# Designing a nanobody against a DUF7352 protein

The target is a DUF7352 domain-containing protein from Lachnospiraceae.

Target sequence: MLIYKEQLPEDTMDVRLLELPFSTVEAARKAVLKIDMQYGTPCMWYQADAEEQCLISGKKNSFLVMAIGTGHDWGHVLSRDGYIGTALLYDGALVLHYFLLEKPNTEKTETEKQETKQ

Starting nanobody, numbered sequentially along the chain: QVQLVEYGGGSVQAGGYLRLSCVASGSSIELYNMGWYRQAPGKERELVASIFKYDVTGYADSVKGRFTISRDNAKNTVYLQMNSLKPEDTAVYYCAARRPGAGAPTYWGQGTQVTVSS

Backbone model:
Amino acid sequence: MLIYKEQLPEDTMDVRLLELPFSTVEAARKAVLKIDMQYGTPCMWYQADAEEQCLISGKKNSFLVMAIGTGHDWGHVLSRDGYIGTALLYDGALVLHYFLLEKPNTEKTETEKQETKQ
Amino acid sequence: QVQLVEYGGGSVQAGGYLRLSCVASGSSIELYNMGWYRQAPGKERELVASIFKYDVTGYADSVKGRFTISRDNAKNTVYLQMNSLKPEDTAVYYCAARRPGAGAPTYWGQGTQVTVSS
């Protein structure tokens, strides 16, 4: 059982792609141990069991992390089910709340639009 | 510098539908958080829908389930599909582009009128 780290977005309403060794976003969310600052950088620590199928196979899947500042209307964008933690940047002058999300399937959607076009 | 031009506004009866387009020039919409805002007479401009990197989307509660934001990066265009329209949806609709981390949209379109009659 190993603990891993990923760097997080530092700007409100920014989105970053993460490659994580989980098959579902629910498994990835459950694996998050802490969101905190390390040397001025917001980070996510997570635990992956050595028996996890993605770790055994070496496969990683794509997920998204989004940062939302306190009091921003864009908070209605996200459900609280995706919330993984909060970081206090600049000694609390900027407070960012982080959400781990599924990557939308844009390739299938674009193909379906093209195929159904009259 | 980015220019945004809205198309597709008009008059429709309650229960009807409209699709708005926002054509951008000067830069790729992929670099921005794109959004649709609306302003009814005598009211403050309010956020309606947002689309972020990787097609993460969000909606105001008043339009959730009825409106859909999407984009076509090849056409540098953002869409707002508005279904089940209500008289309360009557407003000028604006397309906006926000740089990641910015507190407000950086660029605005001229707006397009949507009128929904009973």

All structures and outcomes here are computed predictions about the interface, not measurements.

## Trial 1

Problem: The binder's Tyr54, in CDR2, lies against target Val15, Arg16, Leu17 and Leu64. Its Arg98, in CDR3, meets target Met13 and Trp74. Could editing Tyr54 to Ala and Arg98 to Tyr cost the binder some of its predicted grip?

Solution: Yes, the predicted grip loosens greatly, and no reliable pose emerges. Alanine probably leaves a largely hydrophobic patch uncovered, though either edit could be responsible.

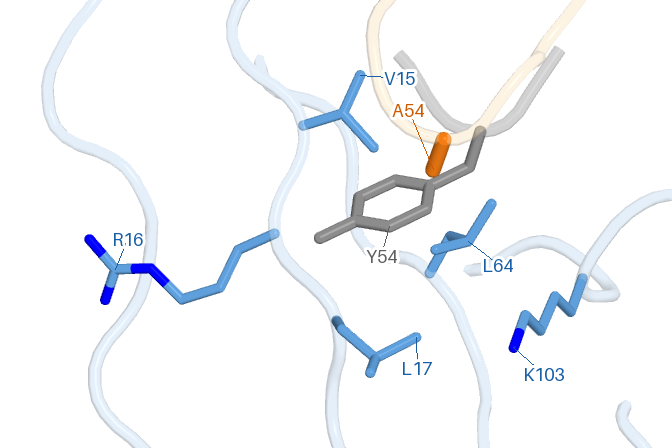
Tyr54 to Ala near target Val15, Arg16, Leu17 and Leu64, with the old side chain gray, the new one orange and target residues blue. The close-ups each come from a single predicted structure, whose polar contacts are dashed; only those that persist from model to model count as bonds in the text.

## Trial 2

Problem: The binder's Gly101, in CDR3, forms a backbone-to-backbone hydrogen bond with target Thr12. What would you expect Gly101 to Thr to do to binding strength?

Solution: Probably weaken it. Threonine rests against target Asp11, but the hydrogen bond is gone. A branched side chain may disfavour the backbone shape that bond needs.

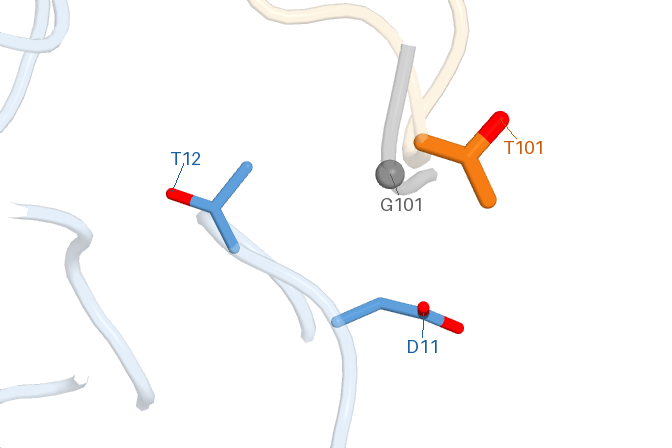
Gly101 to Thr beside target Asp11 and Thr12.

## Trial 3

Problem: The binder's Asn33, in CDR1, hydrogen-bonds to the backbone of target Met13. In CDR2, Ser50 meets target Trp74 and Gly58 grazes Val77. Is complex formation predicted to be favoured or disfavoured by Asn33 to Met, Ser50 to Asn and Gly58 to Tyr?

Solution: Strongly disfavoured, with no credible docking. Methionine cannot replace the amide's hydrogen bond and tyrosine may crowd the interface, but the effects cannot be separated.

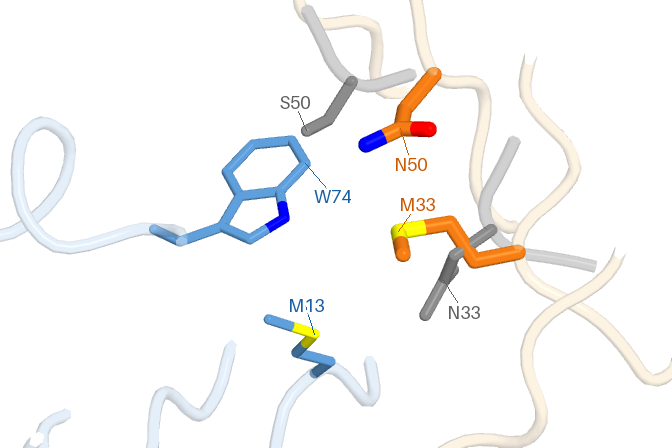
Asn33 to Met and Ser50 to Asn, with target Met13 and Trp74.

## Trial 4

Problem: The binder's Phe52, in CDR2, nestles among target Met13, Met66, Trp74 and Val77. Could Phe52 to Pro loosen the modelled grip?

Solution: Yes, severely, leaving the binder's placement uncertain. Proline likely fails to fill this hydrophobic site and may also distort CDR2.

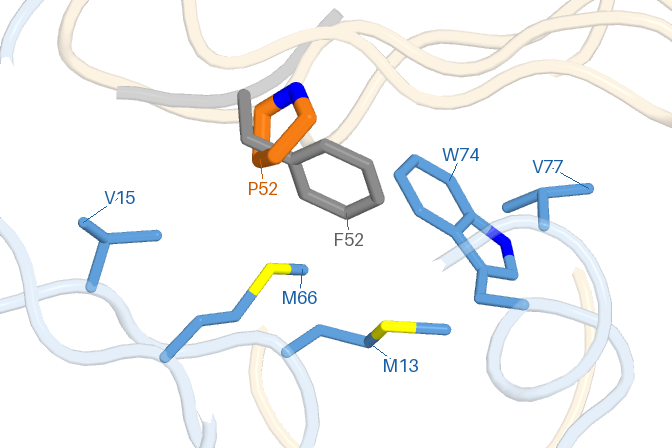
Phe52 to Pro among target Met13, Met66, Trp74 and Val77.

## Trial 5

Problem: The binder's Phe52 has those same partners, while its Leu31 in CDR1 and Ala104 in CDR3 make no lasting target contact. What would you expect from Leu31 to Arg, Phe52 to Tyr and Ala104 to Gly?

Solution: Probably stronger binding, and this becomes the parent sequence. Tyr52 keeps target Met13 and Met66, and the binder's Pro100 now rests on target Asp14. Arg31 and Gly104 still lack steady partners. Glycine might let CDR3 settle differently, but no single edit can take the credit.

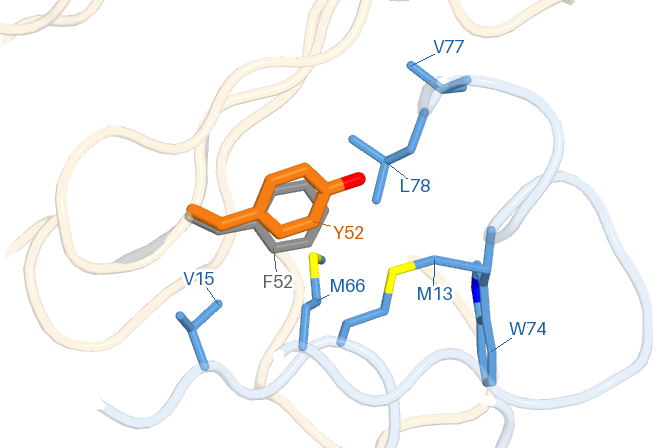
Phe52 to Tyr near target Met13, Met66, Trp74 and Val77.

## Trial 6

Problem: The binder's Tyr52 sits on target Met13 and Met66, and its Tyr54 covers the patch around target Leu17. Do Tyr52 to Asn and Tyr54 to Phe favour or disfavour the predicted complex?

Solution: They disfavour it heavily, and no dependable pose remains. Small, polar asparagine seems a poor partner for methionines, although losing the Tyr54 hydroxyl could also matter.

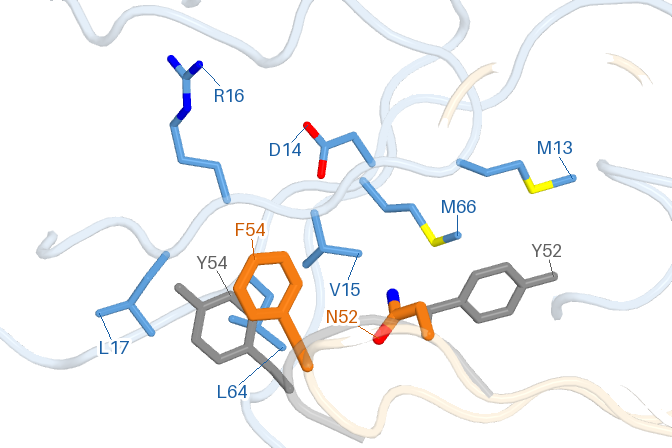
Tyr52 to Asn and Tyr54 to Phe, overlaid on the parent's pose near target Met13, Val15, Leu17 and Met66.

## Trial 7

Problem: The binder's Tyr54 spans target Val15, Arg16, Leu17 and Leu64. Could Tyr54 to Ile alone cost some predicted grip?

Solution: Yes, a great deal, and the binder finds no convincing position. Hydrophobicity alone appears insufficient: a short, branched side chain probably cannot match tyrosine's reach and flat face.

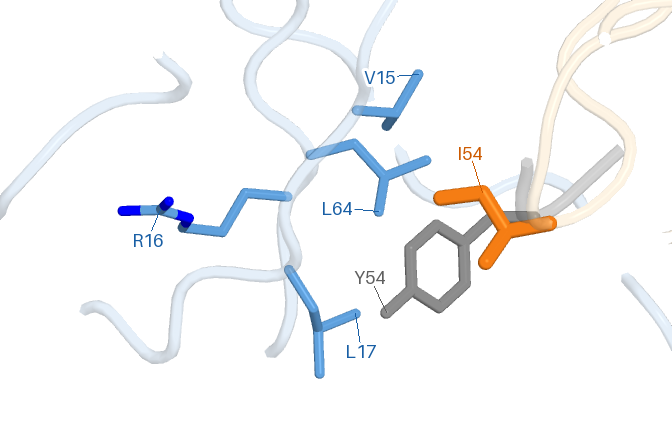
Tyr54 to Ile, overlaid on the parent's pose beside target Val15, Arg16, Leu17 and Leu64.

## Trial 8

Problem: The binder's Gly58 only brushes target Val77. What would you expect Gly58 to Thr to do to binding, if anything?

Solution: Probably weaken it. Threonine makes only glancing contact with target His76. The contacts do not explain the loss, though space beside this target loop may be tight.

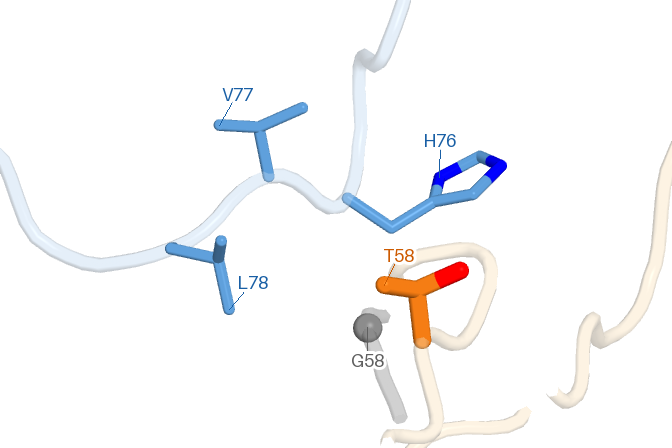
Gly58 to Thr near target His76, Val77 and Leu78.

## Trial 9

Problem: The binder's Ser50 grazes target Val77. Its Lys53, in CDR2, forms a salt bridge with target Asp14 and leans on Val15. Is the modelled complex favoured or disfavoured by Ser50 to Phe and Lys53 to Trp?

Solution: Sharply disfavoured, with no trustworthy pose. Tryptophan cannot supply the charge that pairs with Asp14, and either new ring may be too bulky.

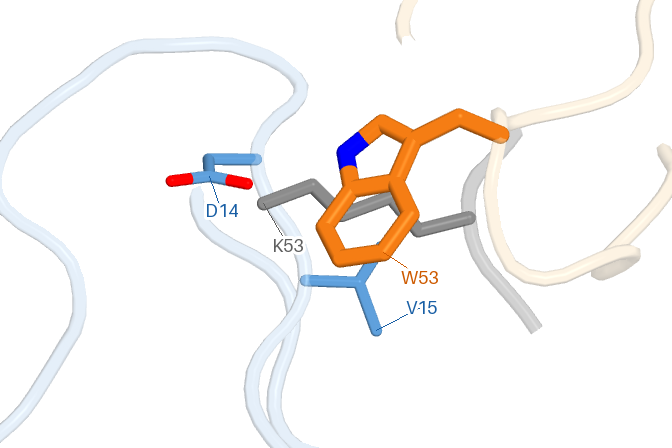
Lys53 to Trp, overlaid on the parent's pose beside target Asp14 and Val15.

## Trial 10

Problem: The binder's Tyr52 contacts target Met13 and Met66. Could returning Tyr52 to Phe loosen the predicted grip?

Solution: No, it stays about as before, and the parent sequence keeps tyrosine. Phenylalanine meets the same methionines, so the ring seems to matter more than the hydroxyl. The gain in trial 5 therefore probably owes more to the other edits.

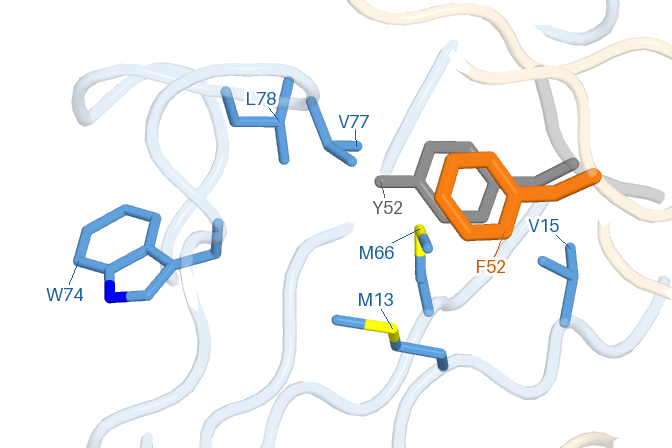
Tyr52 to Phe near target Met13 and Met66.

## Trial 11

Problem: With the binder's Tyr52 still against target Met13 and Met66, what would you expect Tyr52 to Trp to do to binding strength?

Solution: Probably weaken it. Tryptophan keeps both methionines and also reaches target Val15, Ile68 and Trp74, but the pose shifts. The larger ring may fit only by displacing the binder.

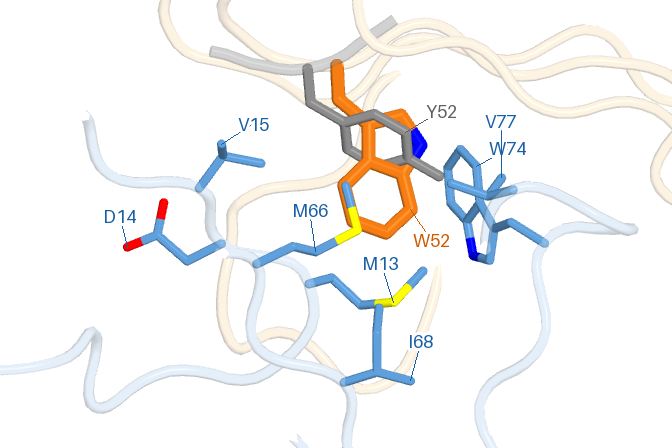
Tyr52 to Trp among target Met13, Val15, Met66, Ile68 and Trp74.

## Trial 12

Problem: The binder's Tyr54 covers the target's Leu17 patch, while its Thr57 and Gly58 skim target Leu78 and Val77, respectively. Do Tyr54 to Thr, Thr57 to Ile and Gly58 to Tyr favour or disfavour the predicted complex?

Solution: They strongly disfavour it, leaving the docking unresolved. Losing the ring at 54 could suffice, as trial 7 suggests, and bulk at 58 may add to the cost.

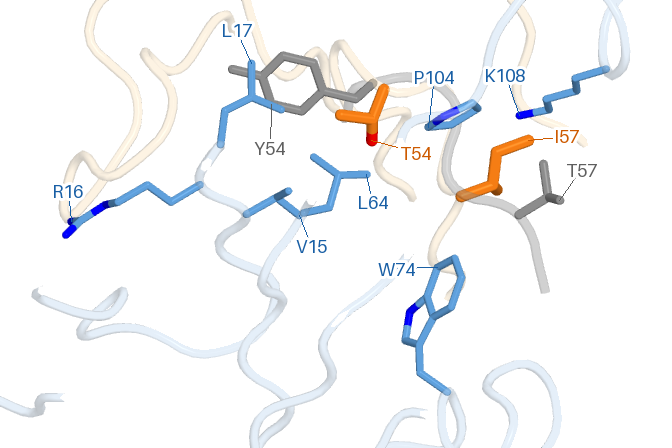
Tyr54 to Thr and Thr57 to Ile, with target Val15, Arg16, Leu17, Leu64 and Trp74.

## Trial 13

Problem: The binder's Gly103, in CDR3, has no steady target partner. Could Gly103 to Leu cost some modelled grip?

Solution: No, it is essentially unchanged, and the parent sequence stands. Leucine reaches target His72, but this contact may be too peripheral to help.

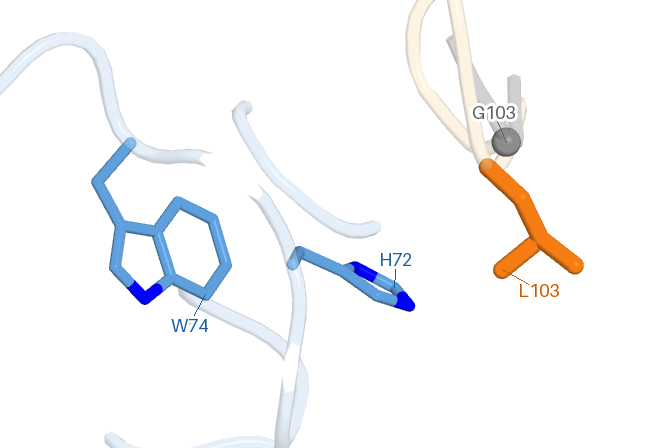
Gly103 to Leu near target His72 and Trp74.

## Trial 14

Problem: In the binder's CDR3, Arg98 now only brushes target Met13 and Trp74, and Ala102 grazes target Thr12. What would you expect from Arg98 to Ser and Ala102 to Arg?

Solution: Probably stronger binding, and both edits enter the parent sequence. Ser98 has no lasting contact, while Arg102 lightly touches target Thr12 and Met13. These contacts do not explain the gain, and neither edit is tested alone.

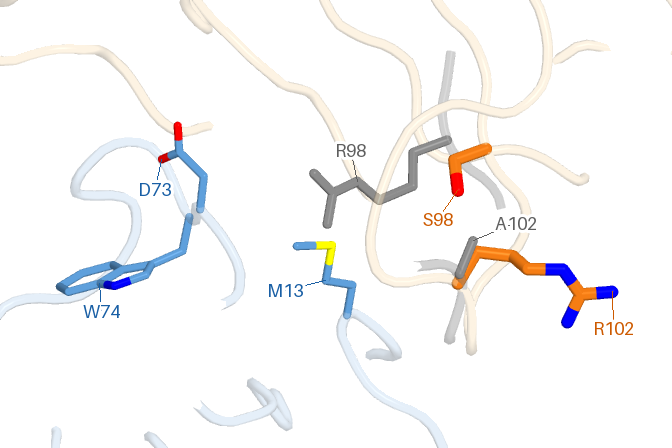
Arg98 to Ser and Ala102 to Arg, with target Met13, Asp73 and Trp74.

## Trial 15

Problem: The binder's Tyr54 lies on the target's Leu17 patch, its Tyr59 in CDR2 grazes target His76, and its Gly101 hydrogen-bonds to target Thr12. Is the predicted complex favoured or disfavoured by Tyr54 to Arg, Tyr59 to Leu and Gly101 to Leu?

Solution: Greatly disfavoured, with no reliable pose. Arginine would bring positive charge beside target Arg16, and leucine may disturb the backbone bond at 101. Individual blame remains uncertain.

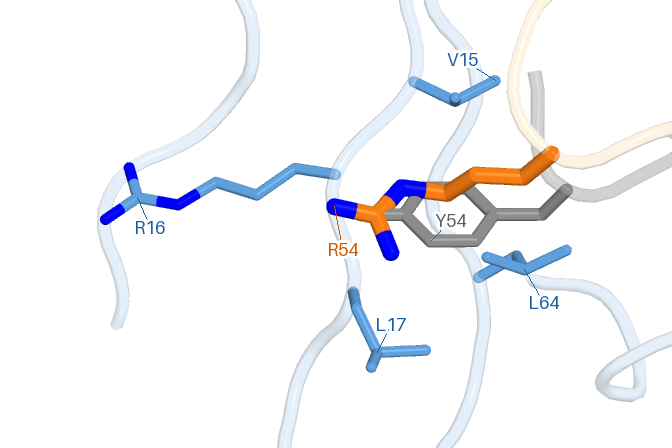
Tyr54 to Arg beside target Val15, Arg16, Leu17 and Leu64.

## Trial 16

Problem: The binder's Lys53 pairs with target Asp14 and touches Val15, its Gly101 bonds to target Thr12, and its Pro105 in CDR3 has no steady partner. Could Lys53 to Arg, Gly101 to Ser and Pro105 to Ser loosen the predicted grip?

Solution: Yes, it loosens. Arg53 trades the salt bridge for a hydrogen bond to the backbone of target Val15. Ser101 merely brushes target Asp11 and Thr12, and Ser105 stays clear. The binder's framework Tyr37 gains packing and a hydrogen bond with target Trp74, and its Arg102 meets target Tyr90, but these apparently cannot offset the lost interactions.

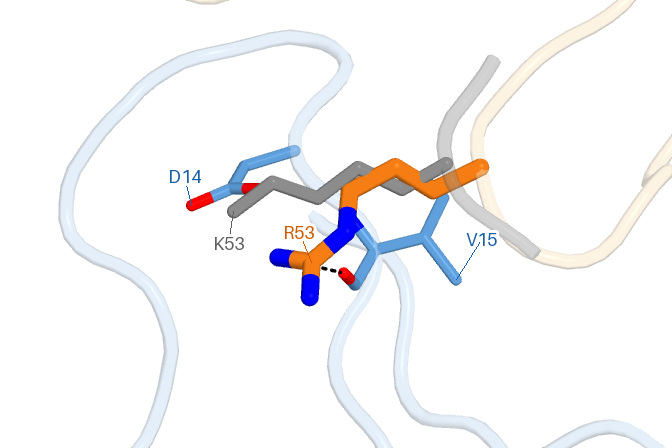
Lys53 to Arg beside target Asp14 and Val15.

## Trial 17

Problem: The binder's Ser50 lightly touches target Trp74 and Val77. What would you expect Ser50 to Asp to do to binding strength?

Solution: Probably strengthen it, and this becomes the parent sequence. Asp50 hydrogen-bonds to target His76, the pose shifts, and the binder's Tyr59 gains a backbone-to-backbone hydrogen bond with His76. A short carboxylate is a good acceptor and likely helps anchor this target loop.

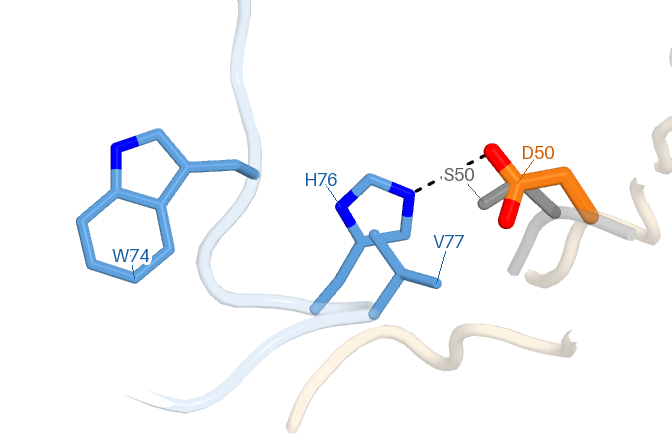
Ser50 to Asp near target Trp74, His76 and Val77.

## Trial 18

Problem: The binder's Asp50 bonds to target His76, its Pro100 rests on target Asp14, and its Gly101 bonds to target Thr12. Do Asp50 to Leu, Pro100 to Ala and Gly101 to Pro favour or disfavour the modelled complex?

Solution: They disfavour it severely, and no credible pose remains. Leucine's side chain cannot hydrogen-bond, and moving the proline probably reshapes CDR3 and removes the backbone NH at 101. Any of these could contribute.

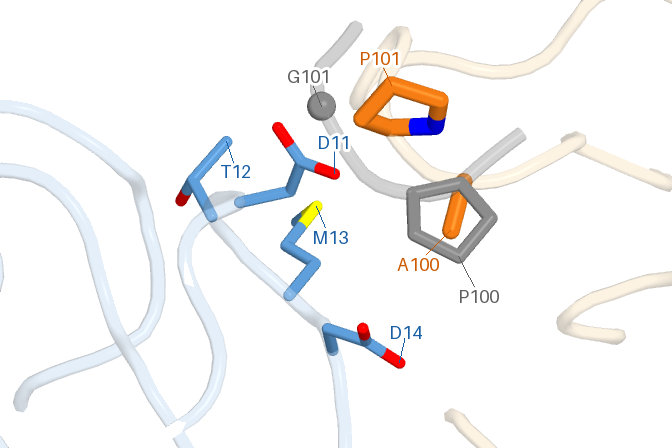
Pro100 to Ala and Gly101 to Pro, with target Asp11, Thr12, Met13 and Asp14.

## What this target wants

The best design comes from trial 17, with a confidently modelled interface and far better predicted binding than the start. It carries Leu31 to Arg, Ser50 to Asp, Phe52 to Tyr, Arg98 to Ser, Ala102 to Arg and Ala104 to Gly.

Final sequence: QVQLVEYGGGSVQAGGYLRLSCVASGSSIERYNMGWYRQAPGKERELVADIYKYDVTGYADSVKGRFTISRDNAKNTVYLQMNSLKPEDTAVYYCAASRPGRGGPTYWGQGTQVTVSS

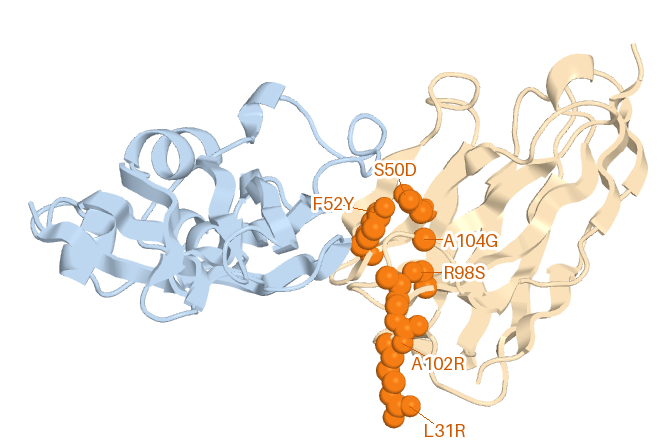
The final complex, with the target pale blue, the binder pale orange and side chains that differ from the start as orange spheres.

The predictions favour aromatic packing from CDR2 onto the target's strands: tyrosine at binder position 54 over target Val15, Arg16, Leu17 and Leu64, and tyrosine or phenylalanine at 52 against target Met13 and Met66. The binder's Val56 and framework Leu47 add packing on target Leu101 and His76, respectively, though neither is varied.

Around this core, they favour short, acidic Asp50 for target His76, positive Lys53 for target Asp14, and Gly101 for the backbone bond to target Thr12. The binder's Asn33 bond to the backbone of target Met13 and its Pro100 contact with Asp14 also look worth keeping, although the evidence for these and for Lys53 comes only from combined edits.

The predictions argue against replacing Tyr54, putting proline or tryptophan at 52, and adding side chains at Gly58 or Gly101. Extra contacts that cost an established hydrogen bond or salt bridge do not appear to pay.